The starting design was an 83-residue helical minibinder set against adenine phosphoribosyltransferase from Bacillota.

Target sequence: MCRVAPEIVKRLPEVDAIVSAEAKGIPLVHEVSRLLGMNYFVARKSIKPYMENPLTVEVESITTQKKQLLCLNGIDAQKIKGKRVALIDDVISTGSSIAALEKLVEKAGGIVAAKAAILAEGDAVNRTDIIYLEELPLFTD

Starting binder sequence: MSFKQLVRRYRRLARIVRRYERSDPPLKDRKRLKNRIYRLERKTKRFEKRNPKFKKKAKKLFFRLVRARVKVRDMIFFYFMYN

Helix 3 of the binder made most of the interface. Its F63, V66, R67 and V70 lay along the target's I62–Q65 loop, R69 and R73 formed salt bridges with target E121, and D74 paired with target K24. Toward the helix's end, F77, F80 and M81 covered a largely nonpolar surface that included target I118, L119, P27 and L28. Helix 2 reached target E121 through K34 and lined the target's C-terminal stretch, L136 to T140. All structures here, and every verdict on whether an edit helped, hurt or left binding alone, came from computation rather than measurement.

Y38F+F80S was computed to be strongly unfavorable against the starting design, the first incumbent. Binder Y38 had rested on target L138 and F139, and F80 on I118, L119 and E134. The mutant had no reliable placement, so its contacts could not be read. Trading a large ring for a small polar serine was the more drastic change, though the pair could not settle the blame.

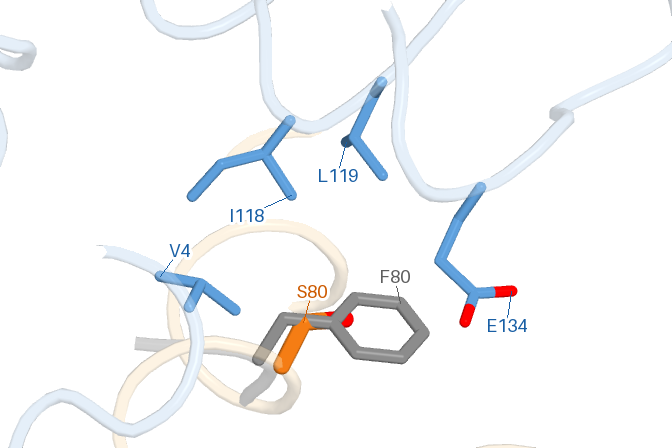
F80S laid onto the earlier design's pose near target V4, I118, L119 and E134, with the old side chain gray, the new one orange and target residues blue. Only one of the repeated predictions is pictured each time, with dashes for its possible hydrogen bonds; the discussion ignores those that don't recur across predictions.

F80L alone scored below the incumbent. The leucine still touched target I118, L119 and E134, and binder K31 gained a salt bridge to E134. Since position 80 kept its partners, the inference was that a broad ring covered this patch better than a smaller branched side chain.

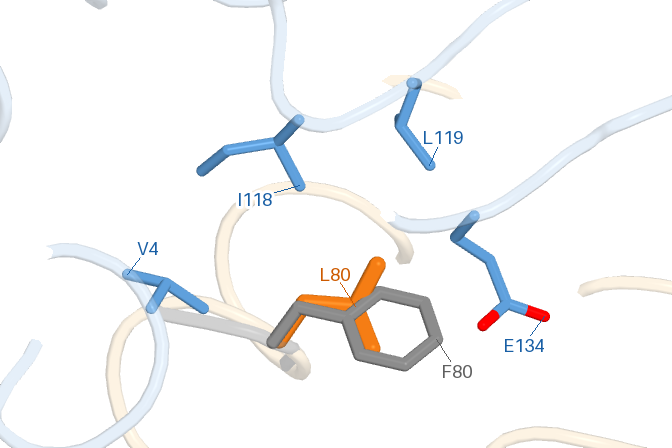
F80L with target V4, I118, L119 and E134.

K31Q+V66N brought a large predicted loss and left the binding mode uncertain. Binder K31, on helix 2, had only grazed target L136, whereas V66 had sat against I62 and T63. An amide may have suited that nonpolar contact poorly, but the edits were not separated.

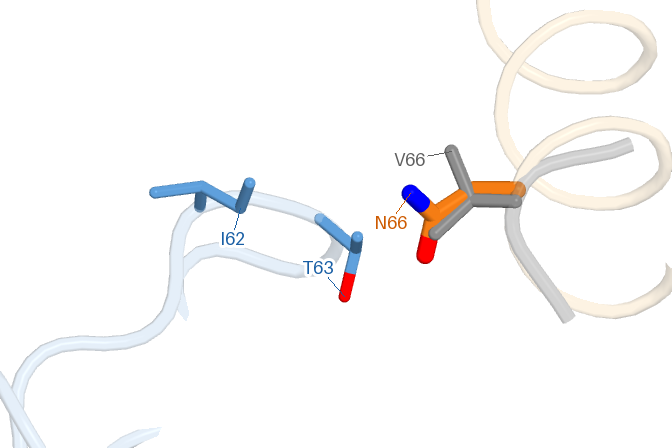
V66N beside target I62 and T63.

R42Y left predicted binding about level. On helix 2, tyrosine leaned on target T140 as arginine had, and binder R39 joined it there. This edge of the site seemed to have no particular need for the charge. The incumbent stayed.

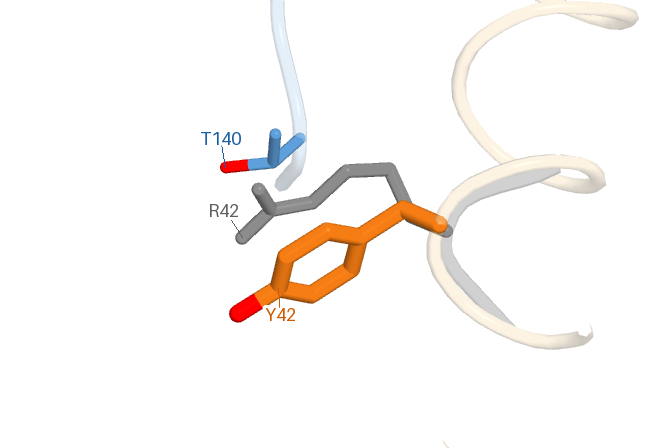
R42Y next to target T140.

Y38R+R73E scored far below the incumbent, with no dependable pose. Binder R73 had lain against target V91 and L136 while pairing with E121, so a glutamate there would be expected to replace attraction with repulsion. The mutant also removed the ring that covered target L138 and F139, and either change could have been costly.

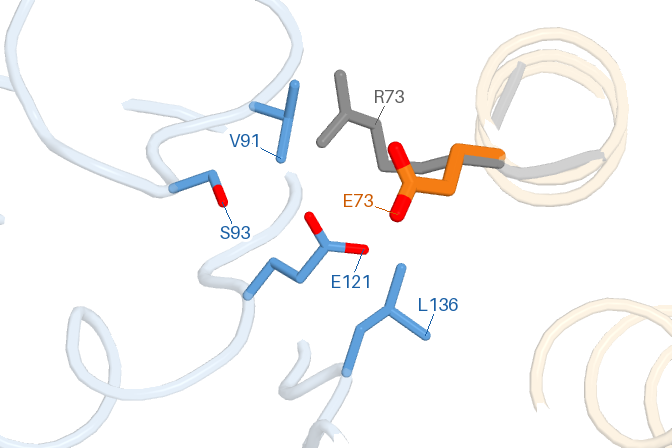
R73E laid onto the earlier design's pose, with target V91, S93, E121 and L136.

V70Y+F77Q was also computed to be highly unfavorable, and could not be placed with confidence. Binder V70 had touched target T63, and F77 had fitted among K24, D90 and I118. Crowding by the tyrosine and loss of the ring at 77 were both plausible causes.

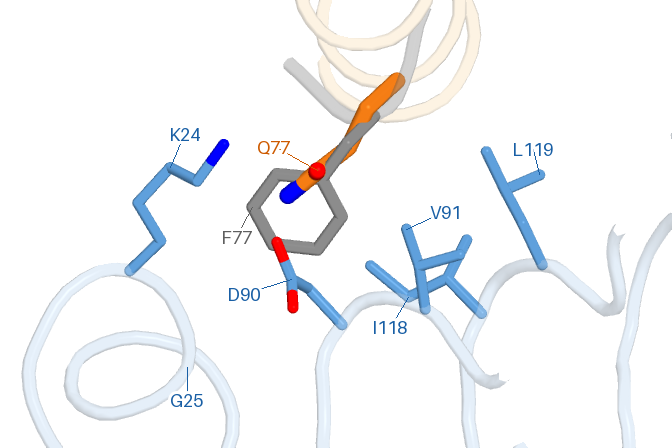
F77Q among target K24, G25, D90, V91, I118 and L119.

F77Y+M81L gave a predicted gain. Binder Y77 kept the ring's contacts and added a hydrogen bond to the backbone of target K24. L81 stayed on target L28 and exchanged P27 for M1, with which it also made a backbone-to-backbone hydrogen bond. Binder R42 and Y82 lost their packing on T140 and M1, respectively. The new hydrogen bonds may have outweighed those losses, though neither edit could claim the credit alone. Both passed into the new incumbent.

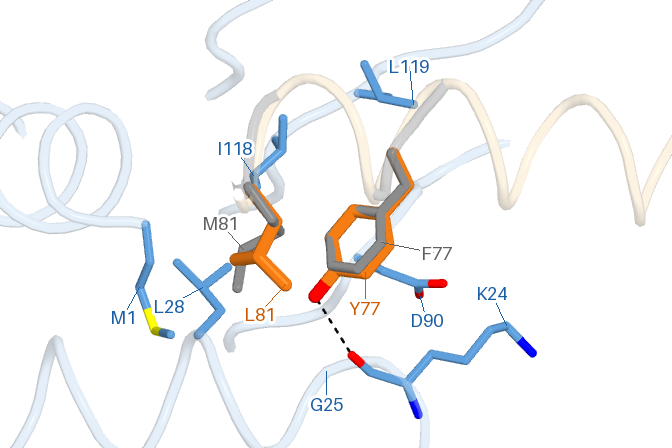
M81L and F77Y with target M1, K24, G25, L28, D90, I118 and L119.

L81F was computed to be unfavorable. The phenylalanine reached target C2, P27 and L28 but gave up both the packing and the backbone hydrogen bond with M1. Leucine's compact shape probably let the end of the helix sit better against the target's N-terminus.

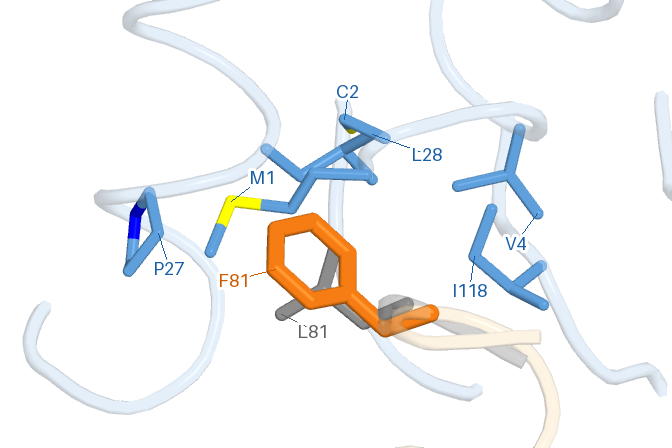
L81F near target M1, C2, V4, P27, L28 and I118.

K34H+F80Y scored above the incumbent and replaced it. Binder H34 made a hydrogen bond to target E121 in place of lysine's salt bridge, and remained on L136. Y80 kept the same neighbors as phenylalanine, consistent with a preference for a ring there. Nearby, binder N35 gained a hydrogen bond to the backbone of target F139, while K31 eased away from L136. Helix 2 may have become better seated, but the edits' shares were unresolved.

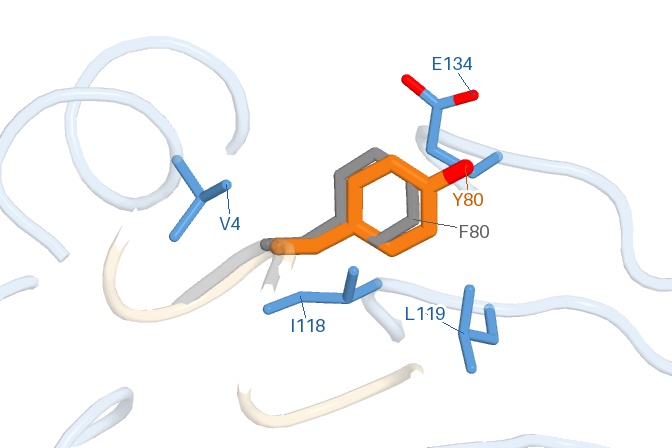
F80Y with target V4, I118, L119 and E134.

K31R produced a predicted loss. Where lysine had only brushed target E135 and L136, arginine formed a salt bridge with E134 and lay against L138. Its binder neighbors rearranged: H34 lost its hydrogen bond to E121, N35 switched from the backbone of F139 to that of L138, and Y38 moved from L138 to P137. The new ion pair apparently did not repay the disturbance along helix 2.

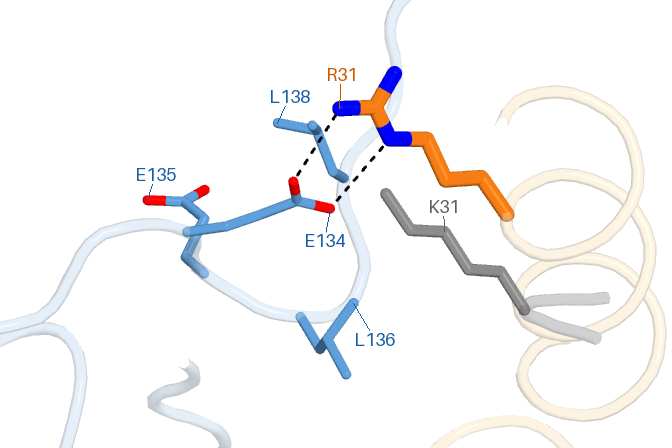
K31R beside target E134, E135, L136 and L138.

R73H+Y82W fell far below the incumbent in predicted binding and yielded no trustworthy pose. Binder Y82 had been only in marginal contact with target M1 and P27, so suspicion fell more on position 73. Histidine is shorter than arginine and usually uncharged, making it an unlikely substitute in the E121 salt bridge.

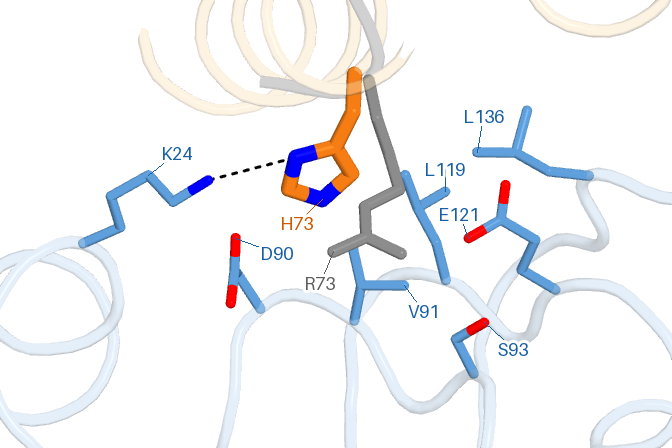
R73H among target K24, D90, V91, S93, L119, E121 and L136.

N35Q was computed to be favorable and was carried forward. Like asparagine, the binder's glutamine lay against target F139 and hydrogen-bonded to its backbone. An extra methylene might have eased the geometry, but the unchanged contacts did not explain the gain.

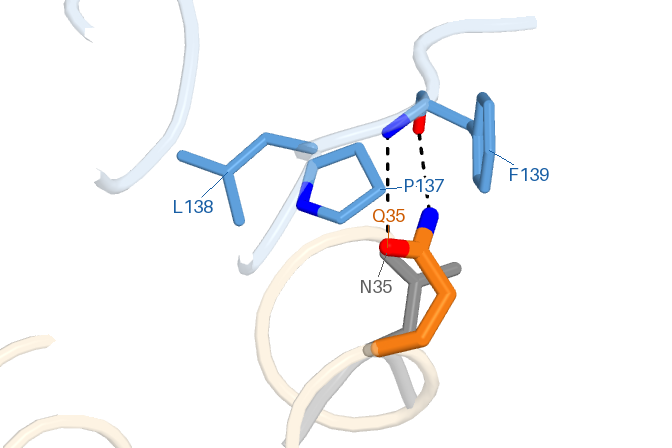
N35Q along target P137, L138 and F139.

H34Y+I76V scored below this new incumbent. Binder Y34 retained the hydrogen bond to target E121 and extended its packing from L136 to L138, while the shorter V76 kept L119 but lost L136. Binder Q35 shifted its hydrogen bond from the F139 backbone to that of P137, and F63 left T64. Thinner packing at 76 or displacement by the larger ring at 34 could each have accounted for the result.

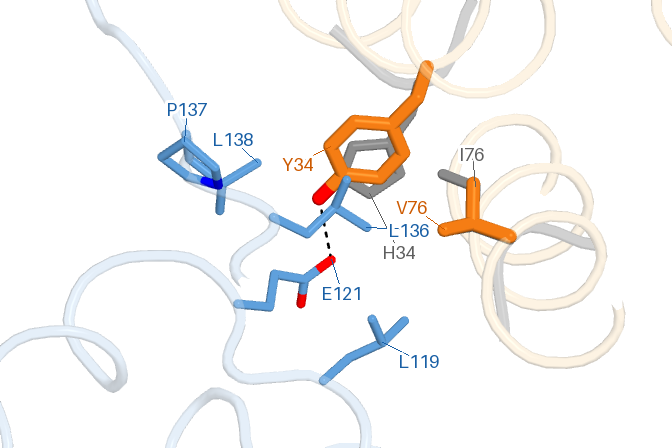
H34Y and I76V with target L119, E121, L136, P137 and L138.

F63T+R73N led to a large predicted loss. Binder F63 had spanned target I62 through Q65, but threonine only skimmed T63 and Q65. N73 managed a hydrogen bond to E121, without arginine's salt bridge or its packing on V91 and L136. Binder Y38 also came off L138 and F139, and new contacts, including a salt bridge from binder K31 to target E134, evidently did not compensate.

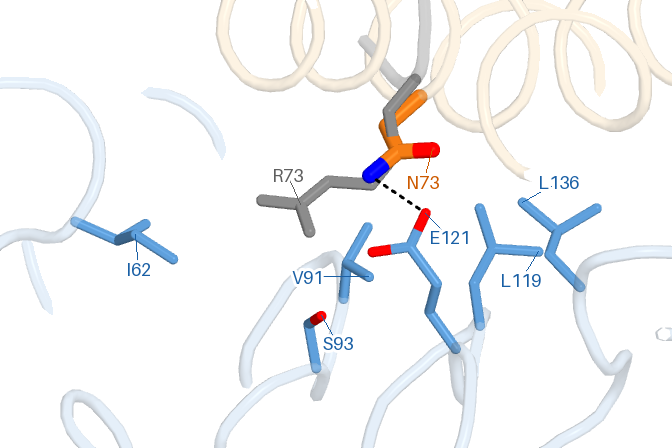
R73N near target I62, V91, S93, L119, E121 and L136.

Y38F+F63V was computed to be roughly neutral, leaving the incumbent in place. Binder F38 held target L138 and F139 but released T140, which binder R42 took up with packing and a backbone hydrogen bond. V63 touched only T63, while binder V66 lost I62 and N83 lost its hydrogen bond to R3. That so much loop contact could be shed suggested that R73N had been the more damaging half of F63T+R73N.

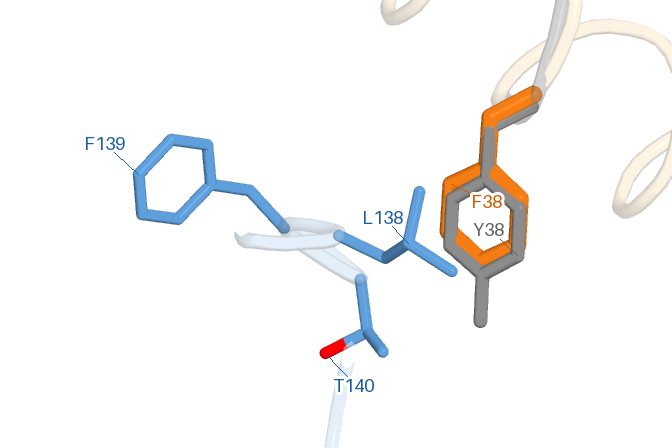
Y38F with target L138, F139 and T140.

Y38F by itself likewise scored about even with the incumbent and was not adopted. The ring again stayed on target L138 and F139, with binder R42 covering T140. The hydroxyl therefore looked dispensable, which pointed to F80S as the likelier problem in Y38F+F80S, although that mutant had a different background.

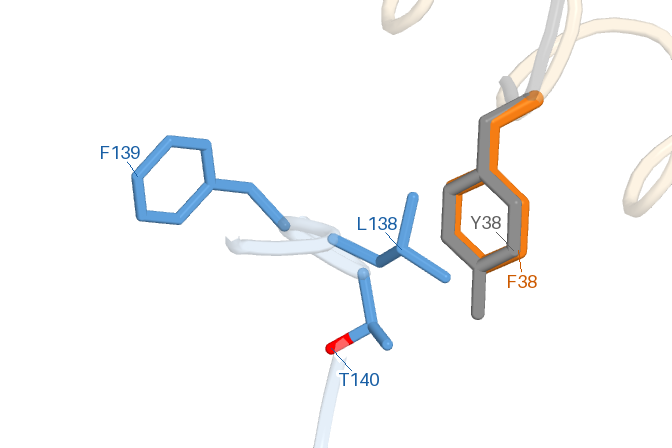
Y38F alone against target L138, F139 and T140.

V66R+Y77F made no appreciable difference to predicted binding, and the incumbent stood. Binder R66 kept the packing on target I62 and T63 and added a hydrogen bond to the I62 backbone. F77 kept its neighbors but lost the hydrogen bond to the K24 backbone. One bond may have offset the other, or neither may have mattered much. Position 66 could evidently take a charged group on a long side chain.

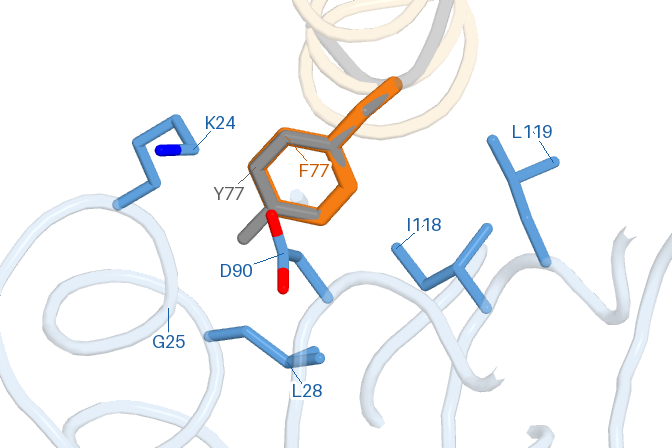
Y77F among target K24, G25, L28, D90, I118 and L119.

The best design overall carried K34H+N35Q+F77Y+F80Y+M81L. It scored far above the start in predicted binding, and its interface was modelled with confidence.

Final binder sequence: MSFKQLVRRYRRLARIVRRYERSDPPLKDRKRLHQRIYRLERKTKRFEKRNPKFKKKAKKLFFRLVRARVKVRDMIYFYYLYN

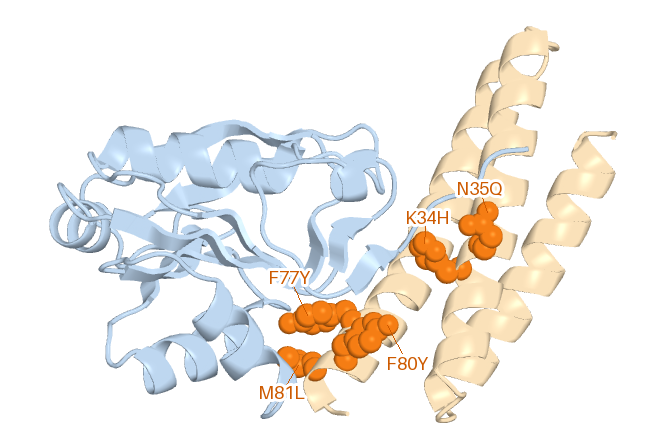
The whole final complex, with the target pale blue, the binder pale orange and side chains that differ from the start as orange spheres.

Taken together, the predictions favored a binder anchored by helix 3. Its R73 lay across target V91 and L136 and paired with E121, and every mutant that replaced it fared far worse, though each carried another edit. Aromatic rings were favored at binder 77, against target K24, D90 and I118, and at 80, over I118, L119 and E134. Leucine suited 81 beside target M1 and L28, and isoleucine remained the safer choice at 76. On helix 2, the favored set was H34 bonding to target E121, Q35 reaching the F139 backbone, and either tyrosine or phenylalanine at 38 over L138 and F139. Binder positions 42, 63 and 66 showed some latitude.

The predictions argued against shortening or reversing the charge of R73, removing the rings at 77 or 80, and enlarging L81 to phenylalanine. They also gave no reason to pursue a salt bridge from binder 31 to target E134, which appeared only in mutants that scored below their incumbent.